Biochemist: What are we starting from, and how does it sit?

The target, a transposase from Betaproteobacteria: MDKEDARQQSLEQLHERRKQVVRLHKSDLGIIQIVELSGLSYPTVRNTIKLFEAGGWPAIKPAARGHQHGEG

The starting nanobody: QVQLVESGGGLVQAGGSLRLSCAASGFLYRGAIMWWYRQAPGKEREWVAAILLKNGETWYADSVKGRFTISRDNAKNTVYLQMNSLKPEDTAVYYCNVNQKVGDGRRESYWGQGTQVTVSA

Here is the predicted structure of the unmutated complex.
């Protein structure tokens, strides 16, 4: 398995964890409880909720290439 | 107000089993999450299992996966922790906790008194 295949699997795993974050948030769990259950960091959980509130389910899909190049 | 009472702790040999109970009195919201935590002497309290009352979904800490099972009895307002294949490192006071969002939007957290589990080599 090369690095690109492992990265695709990691992005899919992160996407599933983000979906769980949103589902738990919609079930009225607090951020601290979601952090403990999901294993994601507090900023990641908070940002996932903000992304969902702004752009729904599509907004929480992790980018396949997230390079910071300065290109706009 | 919610009150939680743990029971079922005791002394057991390594490899043995115990079943803990947590009886809740008071109102539990469907979105409540109930937890089992433990605290060994000189260590910080850590969660080991959780169950979401809304749908029965469960979670386990890596250290207990495959050995512990959290469950509930809706009719008795009681949560259980079945502990199998016990090891000396499972020795701790075990606490039940409920965390819920109440009708006015505040979050409430309640703890039981704890029950001692001691696993001898």
């Amino acid at each position: 398995m090369d690095k690109e295949d492992a990265r695709q699997q990691s992005l899919e795993q992160l996407h599933e964890r983000r979906k769980q974050v949103v589902r738990l948030h919609k079930s009225d769990l607090g951020i601290i409880q979601i952090v403990e259950l999901s294993g994601l960091s507090y900023p990641t959980v908070r940002n996932t909720i903000k992304l969902f509130e702004a752009g729904g389910w599509p907004a929480i899909k992790p980018a396949a290439r997230g390079h910071q190049h300065g290109e706009g | 107000q919610v009150q939680l009472v743990e029971s079922g702790g005791g002394l057991v040999q390594a490899g043995g089993s115990l079943r803990l109970s947590c009886a809740a009195s008071g109102f539990l919201y469907r979105g409540a999450i109930m937890w089992w935590y433990r605290q060994a002497p000189g260590k910080e309290r850590e969660w080991v299992a959780a169950i979401l009352l809304k749908n029965g979904e469960t979670w386990y800490a890596d250290s207990v996966k495959g050995r512990f099972t959290i469950s509930r009895d809706n009719a008795k307002n009681t949560v259980y922790l079945q502990m199998n294949s016990l090891k000396p490192e499972d020795t701790a006071v075990y606490y039940c906790n409920v965390n819920q969002k109440v009708g006015d939007g505040r979050r409430e957290s309640y703890w039981g008194q704890g029950t001692q589990v001691t696993v001898s080599a």

Structural biologist: All structures and outcomes here are computed, not measured. Numbering runs sequentially along each chain, without an antibody scheme.

The binder's W35, W47 and W59 cover a helical surface formed by target L24, Q33, E36 and L37. Binder N99 also meets target Q33, Y37 hydrogen-bonds to target E36, and E57 forms a salt bridge with target R23. From CDR3, K101 and R107 reach the target's loop of D28, L29 and G30.

Biochemist: What does G31L do in CDR1?

Structural biologist: Predicted affinity decreases sharply. The glycine just grazes target S27, and the leucine mutant has no reliable pose. A hydrophobic side chain may be poorly suited to this polar edge.

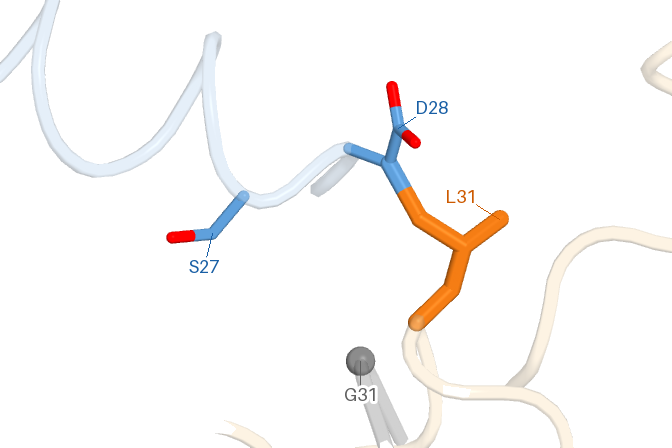
G31L beside target S27 and D28, with the old residue gray, the new one orange and target residues blue. Here and below, any dashes link polar atoms that lie close in one sampled model; a bond that most other predictions lack is treated as absent in the text.

Biochemist: And A50P in CDR2?

Structural biologist: That replacement decreases predicted affinity. Alanine lightly touches target L37, while the mutant cannot be placed with confidence. Proline restricts the backbone and lacks an amide hydrogen, so it may distort the strand.

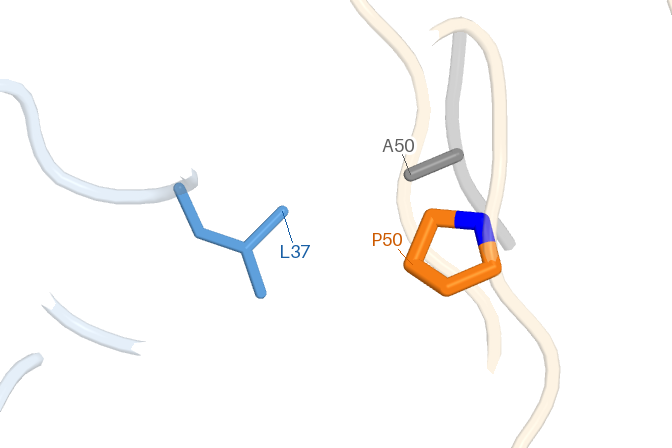
A50P with target L37.

Biochemist: How does I33E fare in CDR1?

Structural biologist: It brings a large decrease in predicted affinity. Isoleucine brushes target L29, Q33 and L37, and no dependable pose emerges with glutamate. Partly burying a charge beside two leucines is probably costly.

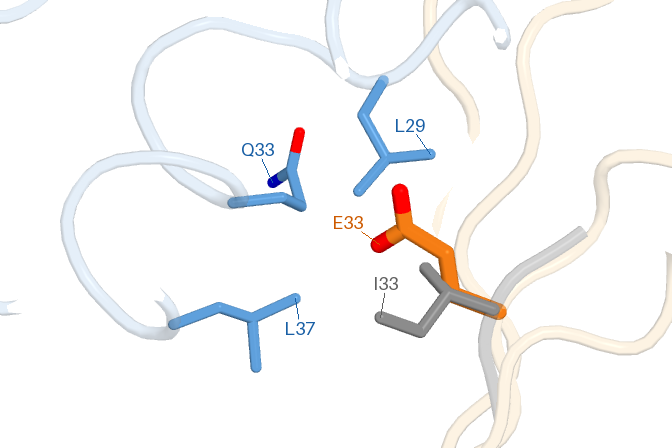
I33E laid onto the parent's pose, with target L29, Q33 and L37.

Biochemist: What about W59L in CDR2?

Structural biologist: Predicted affinity decreases. Tryptophan rests against target L24 and L37, whereas the mutant's placement is uncertain. Leucine is still hydrophobic, but perhaps too small to span both.

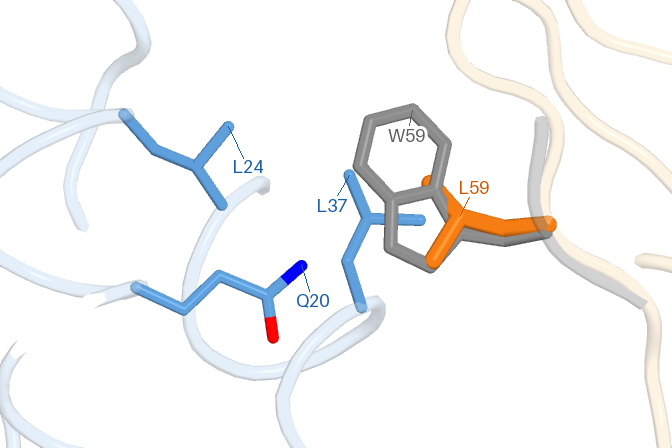
W59L laid onto the parent's pose, with target Q20, L24 and L37.

Biochemist: What happens with S109D in CDR3?

Structural biologist: Predicted affinity increases, and this mutant becomes the parent. Neither serine nor aspartate makes a lasting target contact, and binder Y37 loses its hydrogen bond to target E36. The contacts do not explain the gain.

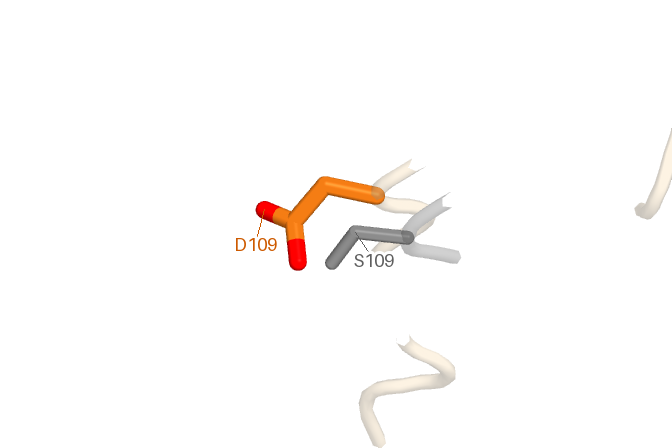
S109D, with no target residue close enough to draw.

Biochemist: What does I33L do on that parent?

Structural biologist: Predicted affinity is about the same, so isoleucine stays. Leucine sits more fully against target L29, Q33 and L37, which isoleucine only skims. Closer hydrophobic contact alone seems to add little here.

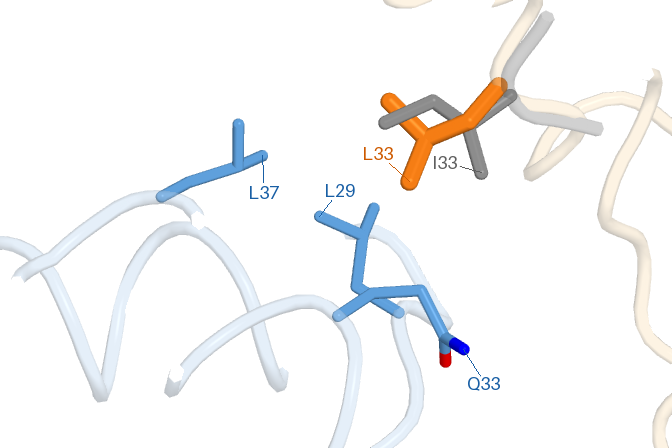
I33L with target L29, Q33 and L37.

Biochemist: And R107K in CDR3?

Structural biologist: Predicted affinity decreases steeply. In the parent, arginine lies against target G30 and hydrogen-bonds to target Q33 and the D28 backbone. The lysine mutant has no convincing pose. Since the charge is preserved, the likely loss is arginine's flat guanidinium group, which can donate hydrogen bonds in several directions.

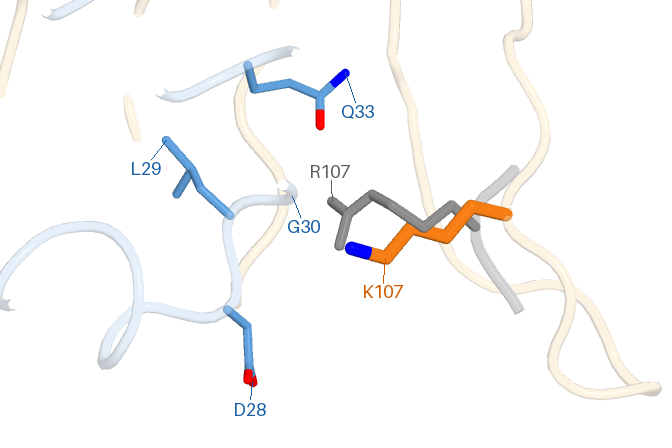
R107K laid onto the parent's pose, with target D28, L29, G30 and Q33.

Biochemist: How about N99V, also in CDR3?

Structural biologist: There is a large decrease in predicted affinity. Asparagine nestles against target Q33, but with valine the binding arrangement is unresolved. Valine branches near the backbone and has no polar group, either of which might suit that glutamine poorly.

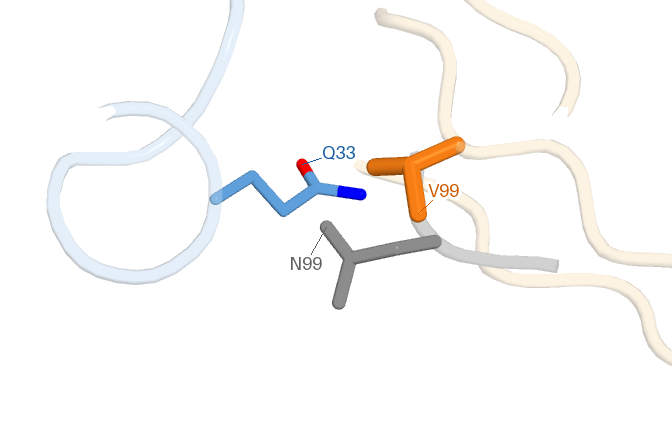
N99V with target Q33.

Biochemist: What comes of I33Q?

Structural biologist: This replacement increases predicted affinity and joins S109D in the parent. Isoleucine's glancing contacts give way to glutamine resting on target L29. Its methylene groups may cover the leucine while its neutral amide suits the polar surroundings.

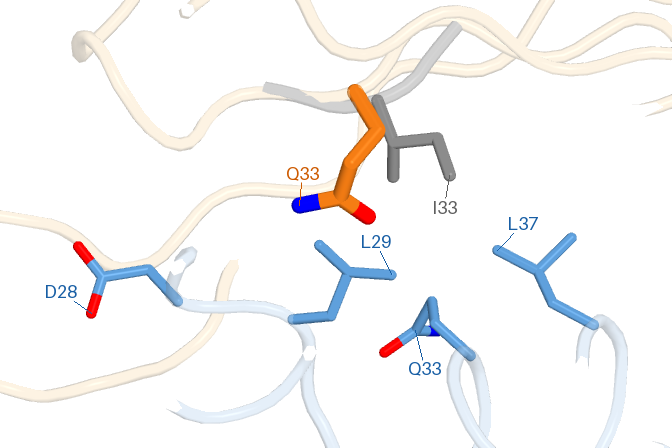
I33Q with target D28, L29, Q33 and L37.

Biochemist: What about W35S in CDR1?

Structural biologist: Predicted affinity decreases greatly. Tryptophan lies across target Q33, E36 and L37, and the serine mutant finds no trustworthy pose. Removing the broad ring probably leaves a gap against the helix.

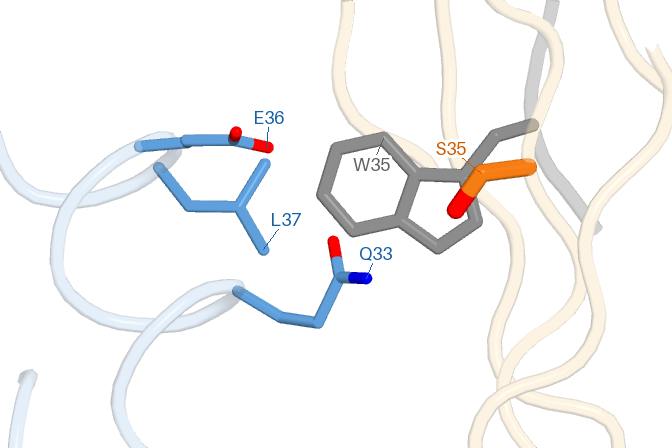
W35S with target Q33, E36 and L37.

Biochemist: And Q33E on the binder?

Structural biologist: It sharply decreases predicted affinity. Glutamine contacts target L29, while the glutamate mutant cannot be reliably positioned. Their shapes are nearly identical, which points to the charge, perhaps through burial or repulsion from target D28. That also fits I33E.

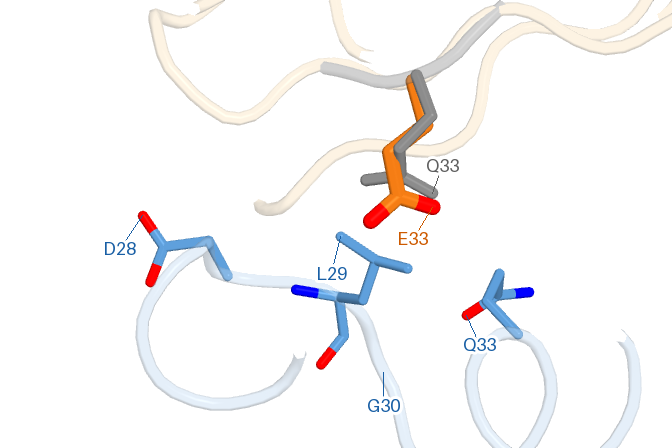
Binder Q33E laid onto the parent's pose, with target D28, L29, G30 and Q33.

Biochemist: How does G31M fare?

Structural biologist: Predicted affinity decreases. Glycine lightly touches target S27 and D28, whereas methionine holds no consistent contact. As with leucine, the added hydrophobic bulk seems to find no partner.

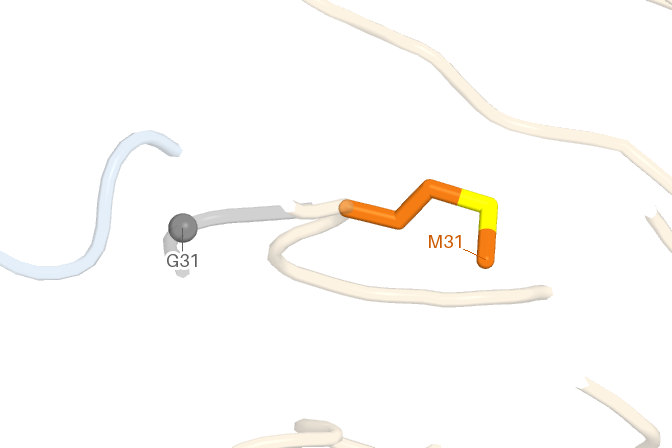
G31M with the parent laid onto the new pose and no target residue close enough to draw.

Biochemist: What does N99S do?

Structural biologist: It leaves predicted affinity essentially unchanged, and the parent keeps asparagine. Serine preserves the contact with target Q33 and adds a hydrogen bond to it. Elsewhere, binder Q33 and K54 hydrogen-bond to the target backbone at D28 and K26, respectively, and binder L52 meets target L29, all without a net gain. Set beside valine, this suggests that the position prefers a compact polar residue.

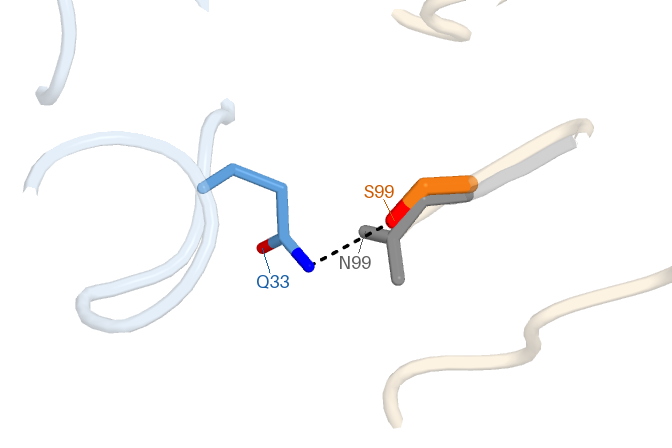
N99S with target Q33.

Biochemist: And W35N?

Structural biologist: The decrease in predicted affinity is large. The parent's ring covers target Q33, E36 and L37, but the mutant has no well-defined placement. Asparagine is larger than serine, yet apparently still cannot replace that surface.

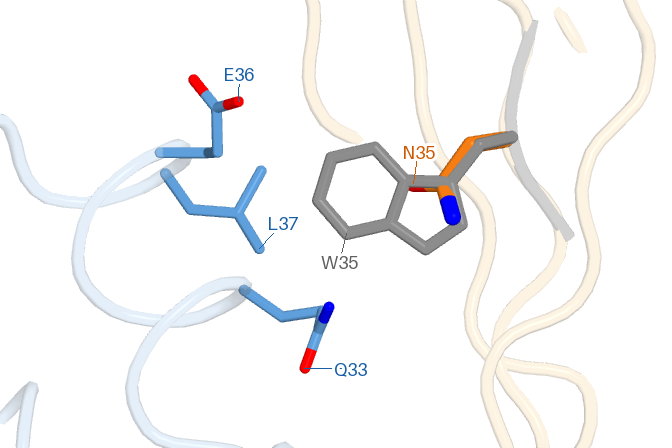
W35N laid onto the parent's pose, with target Q33, E36 and L37.

Biochemist: What happens with G31R?

Structural biologist: Predicted affinity increases, making this the new parent. Where glycine only grazes target S27 and D28, arginine hydrogen-bonds to the target's K26 backbone and lies against D28. Binder L52, W59 and K101 also gain contacts with target L29, Q20 and D28, respectively. So there is room for a long side chain, and arginine's charge and hydrogen-bond donors plausibly supply what leucine and methionine lack.

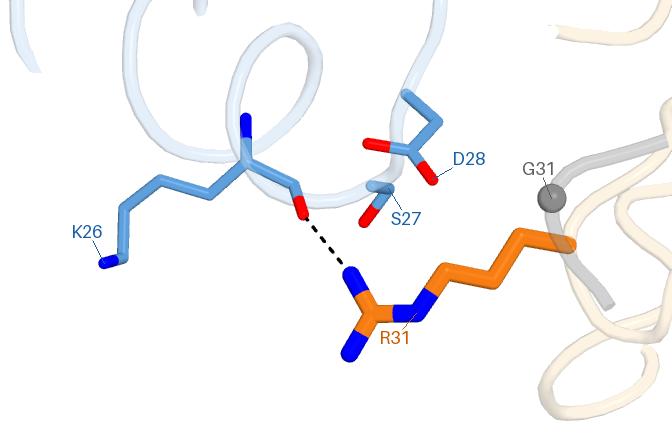
G31R with target K26, S27 and D28.

Biochemist: How about L52V in CDR2?

Structural biologist: That strongly decreases predicted affinity. Leucine presses against target L29, while the shorter valine scarcely reaches target S27 and L29. Binder E57 also loses its salt bridge to target R23. Binder Q33 gains a hydrogen bond to the target's D28 backbone, but this apparently cannot offset the losses.

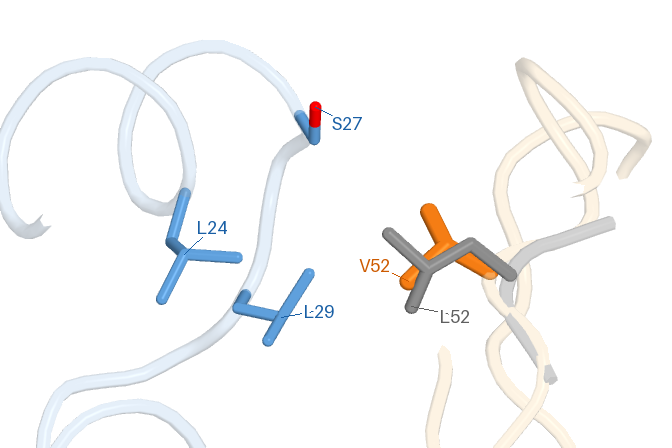
L52V with target L24, S27 and L29.

Biochemist: And W35T?

Structural biologist: Predicted affinity decreases by a wide margin. Tryptophan's fit over target Q33, E36 and L37 gives way to an uncertain pose. Like serine and asparagine, threonine is probably too small and polar for this spot.

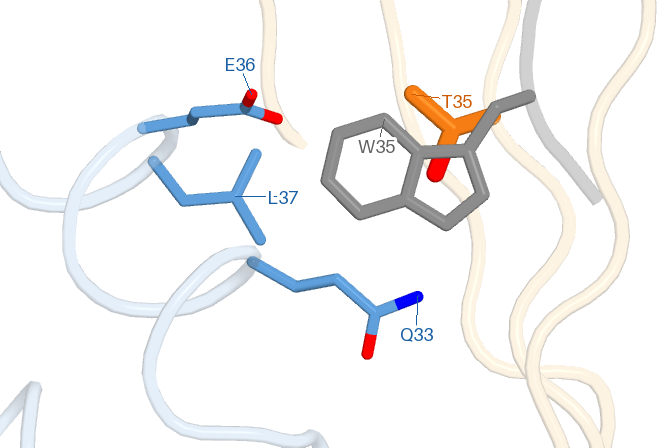
W35T with target Q33, E36 and L37.

Biochemist: Which design comes out best overall?

Structural biologist: The one carrying G31R, I33Q and S109D. Its predicted affinity increases greatly over the start, and its interface is modelled with moderate confidence.

Its sequence: QVQLVESGGGLVQAGGSLRLSCAASGFLYRRAQMWWYRQAPGKEREWVAAILLKNGETWYADSVKGRFTISRDNAKNTVYLQMNSLKPEDTAVYYCNVNQKVGDGRREDYWGQGTQVTVSA

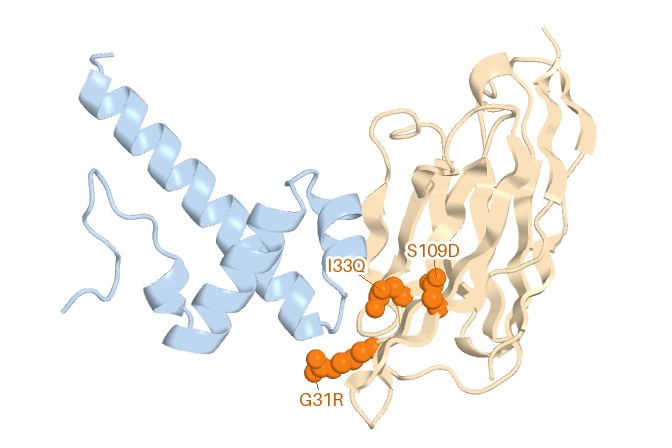
The whole final complex, with the target pale blue, the binder pale orange and the G31R, I33Q and S109D side chains as orange spheres.

Biochemist: So what does this target want from a binder?

Structural biologist: On the helical surface, the predictions favor broad aromatic side chains: binder W35 over target Q33, E36 and L37, and binder W59 over target Q20, L24 and L37. Beside target Q33, binder position 99 accepts a compact polar asparagine or serine. Binder W47 against target E36 and L37, and the salt bridge from binder E57 to target R23, also belong to the modelled interface, though no replacement tests them directly.

Around the target's D28 loop, the predictions favor arginines at binder positions 31 and 107, both hydrogen-bonding to the target backbone. Target L29 is best served by neutral glutamine at binder position 33 and leucine at 52. Aspartate is preferred at binder position 109, for no evident contact reason.

In the binder, they disfavor small polar residues at 35, negative charge at 33, hydrophobic side chains at 31, proline at 50, leucine at 59 and valine at 99. Even the conservative R107K and L52V carry large predicted costs, so reach and hydrogen-bonding geometry appear to matter beyond charge or hydrophobicity alone.